# Tuning a minibinder against 4-carboxymuconolactone decarboxylase

The target, 4-carboxymuconolactone decarboxylase from Actinomadura madurae: MSARFTGQSPEEMSPEQRTLYDFFASGRRADSSAPFSLVDGAGRLQGPPAVWVLHPPLGNALEKLGAAIRYHLTLPARAREMVILMVGHHHRAPFELFAHTKAGIAAGLSPADLDALAAGRPPELTTTEERRAYEVARQLLDTGKLDEGTYADAVAGLTVERLFEVVTLVGYYTMVAVQLGAFELLPPEETGR

The 63-residue starting binder: MTEEEAERRFEAWFEDLKKYVNYDYDDYDYDEGFSFEELIEKYFGSREEFEAYYELWYRKFPI

Predicted structure:
Amino acid sequence: MSARFTGQSPEEMSPEQRTLYDFFASGRRADSSAPFSLVDGAGRLQGPPAVWVLHPPLGNALEKLGAAIRYHLTLPARAREMVILMVGHHHRAPFELFAHTKAGIAAGLSPADLDALAAGRPPELTTTEERRAYEVARQLLDTGKLDEGTYADAVAGLTVERLFEVVTLVGYYTMVAVQLGAFELLPPEETGR
Amino acid sequence: MTEEEAERRFEAWFEDLKKYVNYDYDDYDYDEGFSFEELIEKYFGSREEFEAYYELWYRKFPI
Repeated sequence: MSARFTGQSPEEMSPEQRTLYDFFASGRRADSSAPFSLVDGAGRLQGPPAVWVLHPPLGNALEKLGAAIRYHLTLPARAREMVILMVGHHHRAPFELFAHTKAGIAAGLSPADLDALAAGRPPELTTTEERRAYEVARQLLDTGKLDEGTYADAVAGLTVERLFEVVTLVGYYTMVAVQLGAFELLPPEETGR
Repeated sequence: MTEEEAERRFEAWFEDLKKYVNYDYDDYDYDEGFSFEELIEKYFGSREEFEAYYELWYRKFPI
């Protein structure tokens, strides 16, 4: 079985594609201490960046949105990673799960929590924020909407601002999961260093 | 508390965690005989420090 899309080599890229490639291939995101490498042994981008580079204006906008989500949310980290993994399991997105299983453990999701999420069950929900974020994400993934009670509970338990963060997490990682699925972008055989 | 220190603590913790946990995305399995919380305490001192170090470690997360 051959890969549907293996990524462009840098030599095949236009100048604008190459600029975005260099952004992902160097600097903070290319640091060897990162949880996994965005560049494989052949110099090709892995994961979402591999397709974002195909359209530099759109790819740049996506990168900025992703950076805001990674660096500027106020939702506690354990709740953020829980929601991301709920999205990844819902869409059966291997690359998303690969990336965020490690992040989830680092955010304090225990192995039992990860097992529960994989089975479609809630992890241990230890705070009001976690309980509200879980139910919001669950309904959005199930139906795309929130019923009146869930909305009211979420505003009360999260604030409307953090509810917006949860909704945006679900939407963003759903879009990423769809991109990964359409191009059949699979995780590397071993974790990067 | 620095990004370099966060990297060292998480790397050491993950290396020790591998003895008890398979966290591969498609097959979660673990030894019920270990304590996740005790391992956190060993490498980070407390849950609060673990959470603080996470925010530094996460800045290097690529997606």

The site centered on the target's helix around K102, I105 and A106, continuing through a turn to P111. The binder's tail reached toward the target's P35, F36 and R70. All structures and binding effects here were computed, with no experimental measurements.

## Candidate 1: E7K/E55Q

E7K/E55Q gave a poorer predicted binder than the starting design. The binder's E7 had hydrogen-bonded to the target's S33, and E55 had formed a salt bridge with its R80. Both negative charges were gone, but without a reliable pose neither change could be singled out.

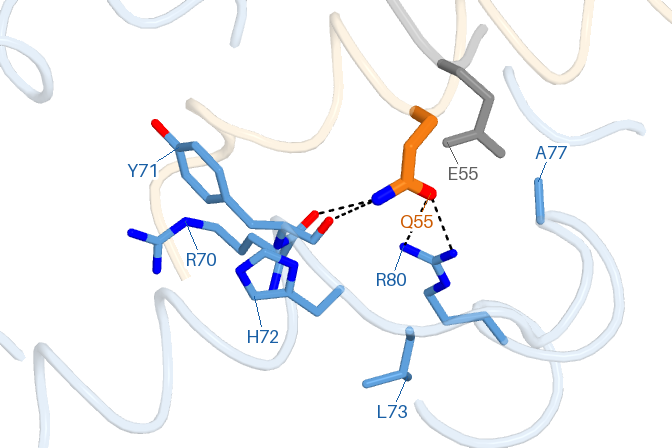
E55Q near the target's R70 and R80, with the old side chain gray, the new one orange and target residues blue. Dashes in these pictures mark polar contacts in a single prediction; some don't hold up in repeat predictions, and the text doesn't count them.

## Candidate 2: Y28I

Predicted affinity increased with Y28I, making this the best design so far. The loop tyrosine had hydrogen-bonded to the target's T101 and touched L114 and A118, whereas isoleucine rested against L114. A compact, nonpolar side chain may suit that leucine better, despite the lost hydrogen bond.

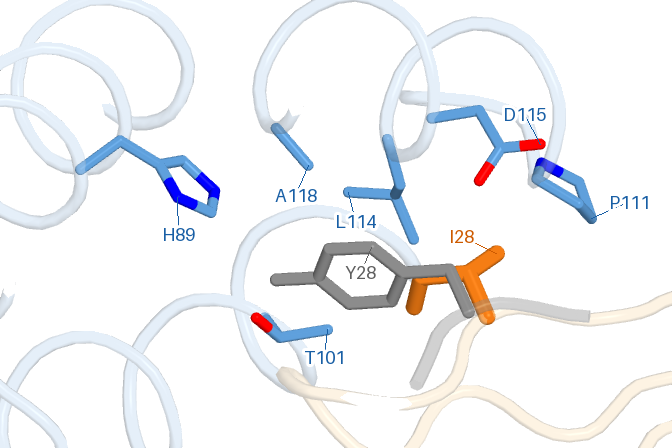
Y28I beside the target's T101, L114 and A118.

## Candidate 3: E55Q/P62A

Computed binding fell sharply with E55Q/P62A. Glutamine could not keep the salt bridge to the target's R80, and alanine replaced a rigid tail proline that had lain against its P35, F36 and L38. Either loss could have mattered, and the model could not place this variant with confidence.

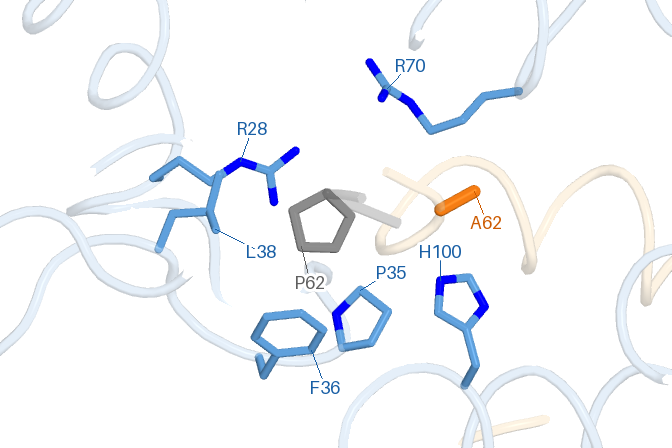
P62A, overlaid on the earlier pose, near the target's P35, F36 and L38.

## Candidate 4: W13Y

W13Y was predicted to be strongly deleterious. In the binder's first helix, tryptophan had covered the target's I105 and A106. Tyrosine's hydroxyl may be unwelcome on so nonpolar a surface, though no dependable pose emerged to support that idea.

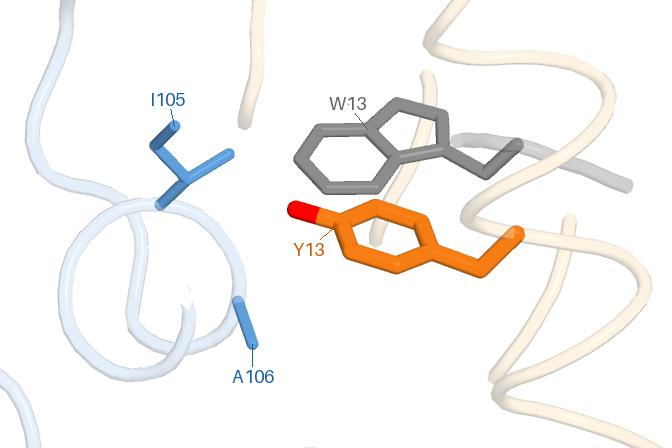
W13Y beside the target's I105 and A106.

## Candidate 5: V21F/F34V

V21F/F34V made a much poorer predicted binder. Both loop residues had touched the target's P111. Exchanging large and small side chains preserved their greasy character but perhaps spoiled the fit; the resulting pose was too uncertain to tell.

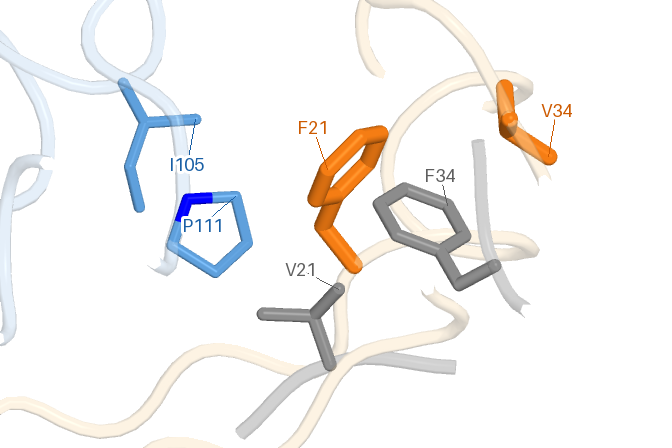
V21F/F34V near the target's I105 and P111.

## Candidate 6: W13F/K60N

Computed binding went up with W13F/K60N, and both changes were carried forward. F13 kept contact with the target's I105. In the tail, N60 gave up lysine's salt bridge to the target's D31 and hydrogen bond to S33, and only grazed that loop.

Neither change was tested alone. Still, phenylalanine being accommodated fits the idea that tyrosine's hydroxyl was the trouble at position 13.

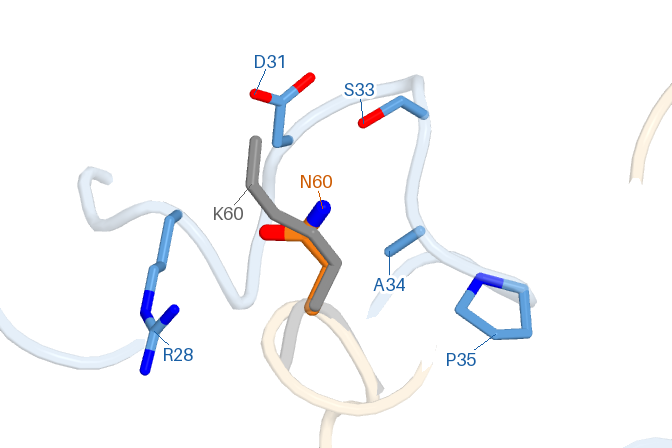
K60N beside the target's D31 and S33.

## Candidate 7: F10L/N60Q

Predicted affinity dropped steeply with F10L/N60Q. The ring of the binder's F10 had rested on the target's A106, while N60 had made little contact. Leucine may cover that spot less well, but the longer glutamine could also be responsible, and the pose was unresolved.

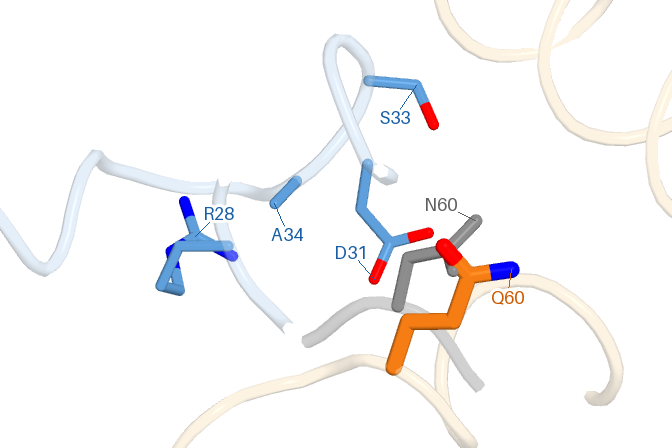
N60Q near the target's R28, D31 and S33.

## Candidate 8: F14E/E55V

F14E/E55V was a far poorer predicted binder. F14 had spanned the target's K102, I105 and A106, but glutamate merely brushed A106. V55 lost the salt bridge to the target's R80, and the whole binder shifted. Placing a charge on a nonpolar patch was plausibly costly, although the two effects could not be separated.

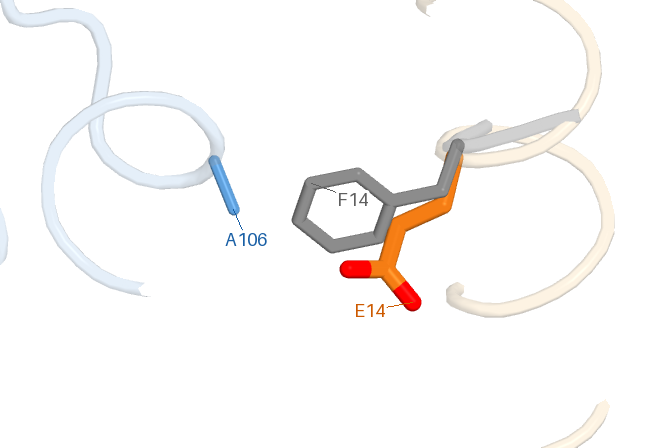
F14E near the target's A106, with the old binder overlaid on the new pose.

## Candidate 9: F50R/Y54F

F50R/Y54F was predicted to be neutral and was not kept. In the binder's third helix, R50 largely lost phenylalanine's contact with the target's A106 and G108. F54 could no longer hydrogen-bond to the target's E81, but still lay against A77, A106 and A107. The lost interactions seemed dispensable, unless gains elsewhere offset them.

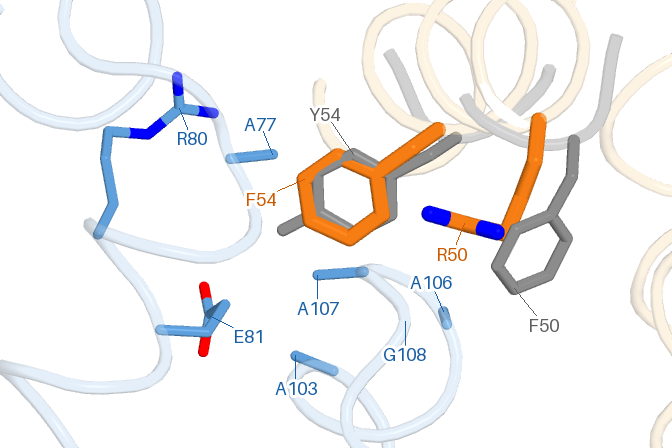
F50R/Y54F near the target's A77, E81, A106 and G108.

## Candidate 10: Y25R

With Y25R, computed binding went down dramatically. The loop tyrosine had nestled against the target's P94, L97 and F98. A flexible, charged arginine is probably a poor substitute for a ring on that hydrophobic patch, though its own placement could not be trusted.

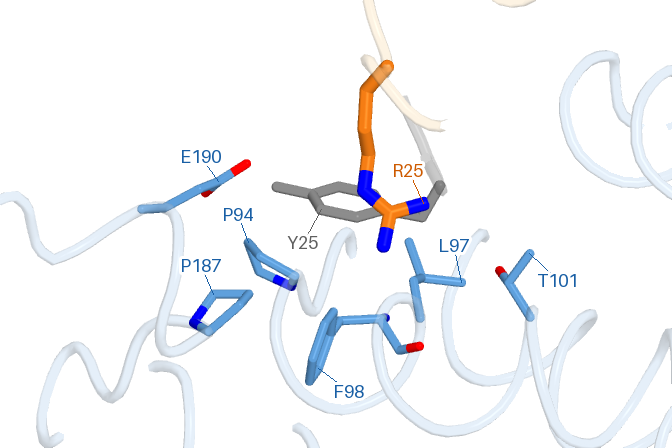
Y25R, overlaid on the earlier pose, near the target's P94, L97 and F98.

## Candidate 11: F36R

Predicted affinity decreased with F36R. From the binder's second helix, phenylalanine had covered the target's I105 and the turn from G108 to P111. Arginine touched G108 and hydrogen-bonded to the backbone of the target's A106, which apparently did not repay the lost coverage. The binder's F10 and F13 also lost contacts.

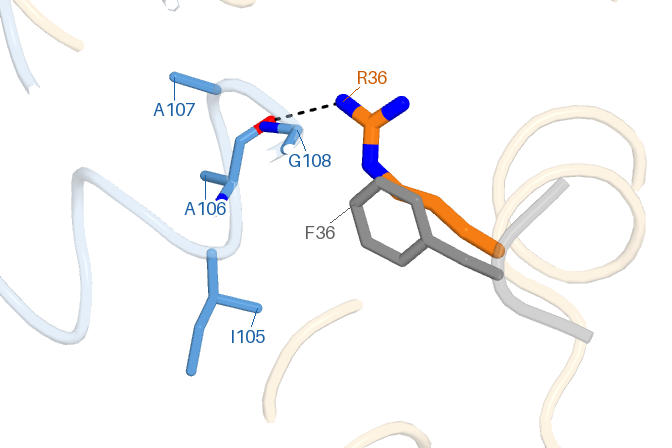
F36R near the target's I105, A106 and G108, with the old binder overlaid on the new pose.

## Candidate 12: E3R

E3R left predicted affinity about the same and was not kept. Near the binder's N-terminus, a salt bridge to the target's R28 gave way to one with its D31. That loop offers both charges, which may explain the tolerance. The bridge from the binder's E55 to the target's R80 also disappeared, suggesting it was not essential.

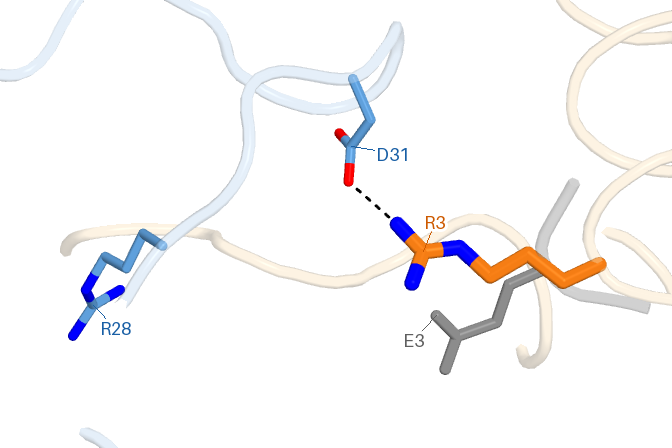
E3R near the target's R28 and D31.

## Candidate 13: I28P

I28P was predicted to be highly deleterious. Isoleucine had been touching the target's P111 and L114, whereas proline met A118 instead. The binder's Y23 also lost contact with the target's K102 and I105. Proline restricts the backbone and may have reshaped this binder loop.

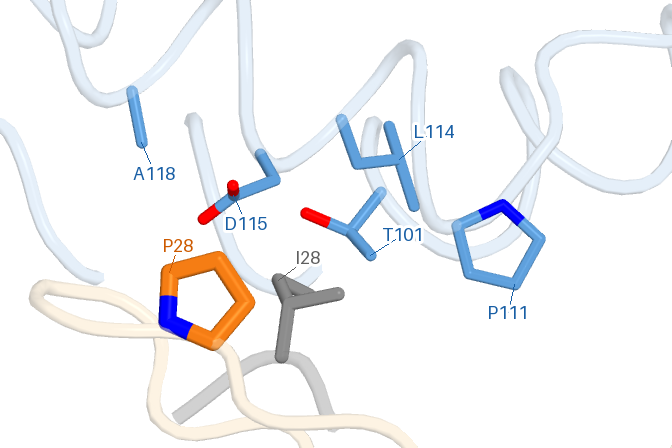
I28P near the target's P111, L114 and A118.

## Candidate 14: E3M/F34R

Computed binding plunged with E3M/F34R, and no credible pose remained. Methionine removed the charge paired with the target's R28, while arginine replaced a ring against its P111. Since position 3 had tolerated charge reversal, F34R was the likelier cause, but it was never tested alone.

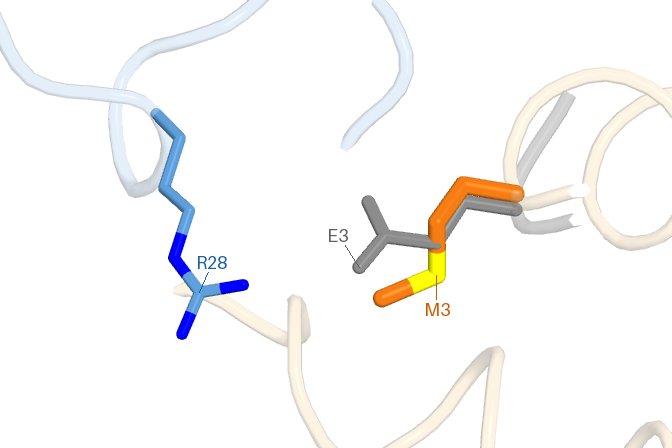
E3M, overlaid on the earlier pose, near the target's R28.

## Candidate 15: V21I

V21I produced a poorer predicted binder. Like valine, isoleucine touched the target's P111, though the binder's nearby Y23 lost contact with the target's K102. Space may be tight here, but the contacts did not clearly explain the result.

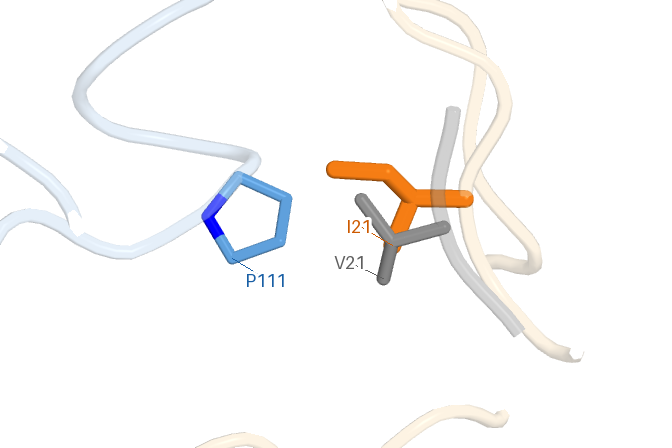
V21I beside the target's P111.

## Candidate 16: E7Q/F50M

E7Q/F50M was predicted to be beneficial and became the best design so far. Q7 hydrogen-bonded to the target's S32 in place of S33, and flexible M50 kept contact with its A106 while leaving G108. The binder's W57 gained a backbone hydrogen bond with the target's S33. This rearrangement may have helped, but neither change could be credited alone.

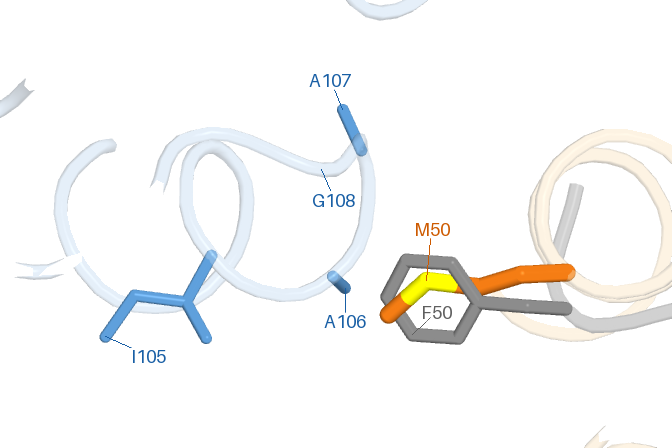
F50M near the target's A106 and G108.

## Candidate 17: Y30F

Computed binding went down with Y30F. The loop tyrosine had touched the target's P111 and A112, while phenylalanine kept only P111. The hydroxyl may supply useful reach or polarity here, although no hydrogen bond from it had been modelled.

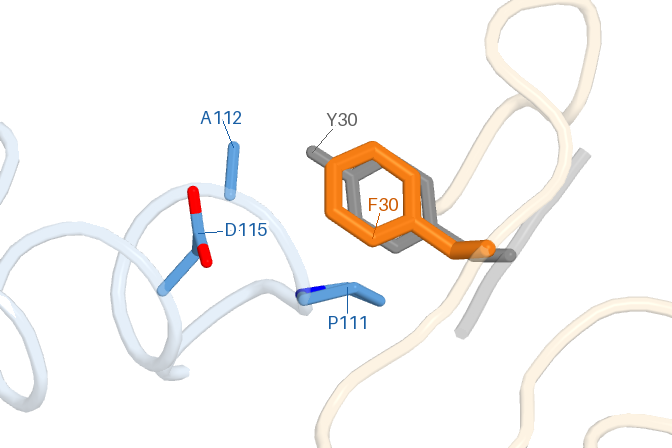
Y30F near the target's P111, A112 and D115.

## Candidate 18: F61E

Predicted affinity was essentially unchanged by F61E, which was not kept. Glutamate lost the ring's contacts with the target's P35 and F36 but preserved a backbone hydrogen bond with its R70. At this tail position, the backbone may matter more than the side chain.

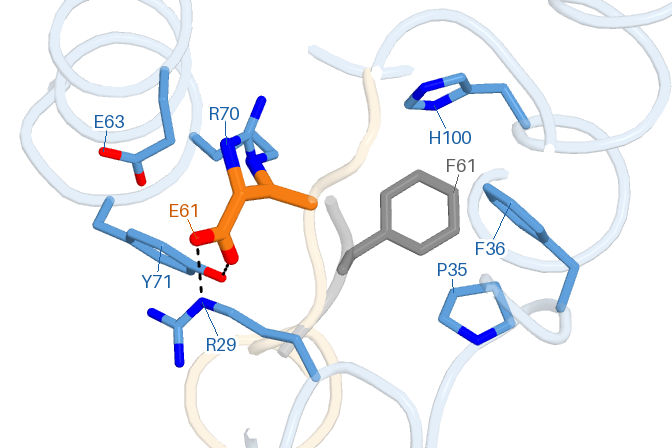
F61E near the target's P35, F36 and R70.

## The final design

The best design overall was candidate 16: MTEEEAQRRFEAFFEDLKKYVNYDYDDIDYDEGFSFEELIEKYFGSREEMEAYYELWYRNFPI

It carried E7Q/W13F/Y28I/F50M/K60N and was a far better predicted binder than the start, with a confidently modelled interface.

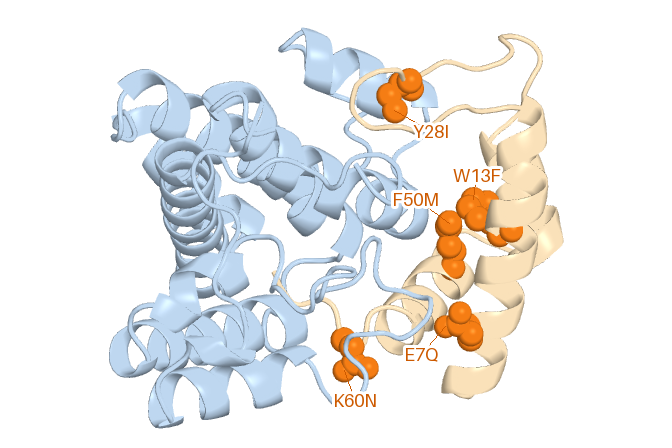
The final complex, with the target pale blue, the binder pale orange and side chains that differ from the start as orange spheres.

## What this target wants

The predictions favor nonpolar coverage of the target's I105, A106 and the adjoining turn, supplied by the binder's F10, F13, F14 and F36, with M50 and Y54 alongside. Around the target's P111 and L114, they favor valine at binder position 21, isoleucine at 28, tyrosine at 30 and probably phenylalanine at 34. The target's P94, L97 and F98 appear to want a ring such as the binder's Y25.

The predictions argue against arginine at binder positions 25 and 36, tyrosine at 13, proline at 28, a larger side chain at 21 and loss of the hydroxyl at 30. Charges at 14 and 34 also look risky, as does replacing E55, though those changes came only in pairs. Positions 3 and 61 tolerated very different chemistry. Overall, predicted binding seemed to depend more on a close nonpolar fit than on any individual salt bridge.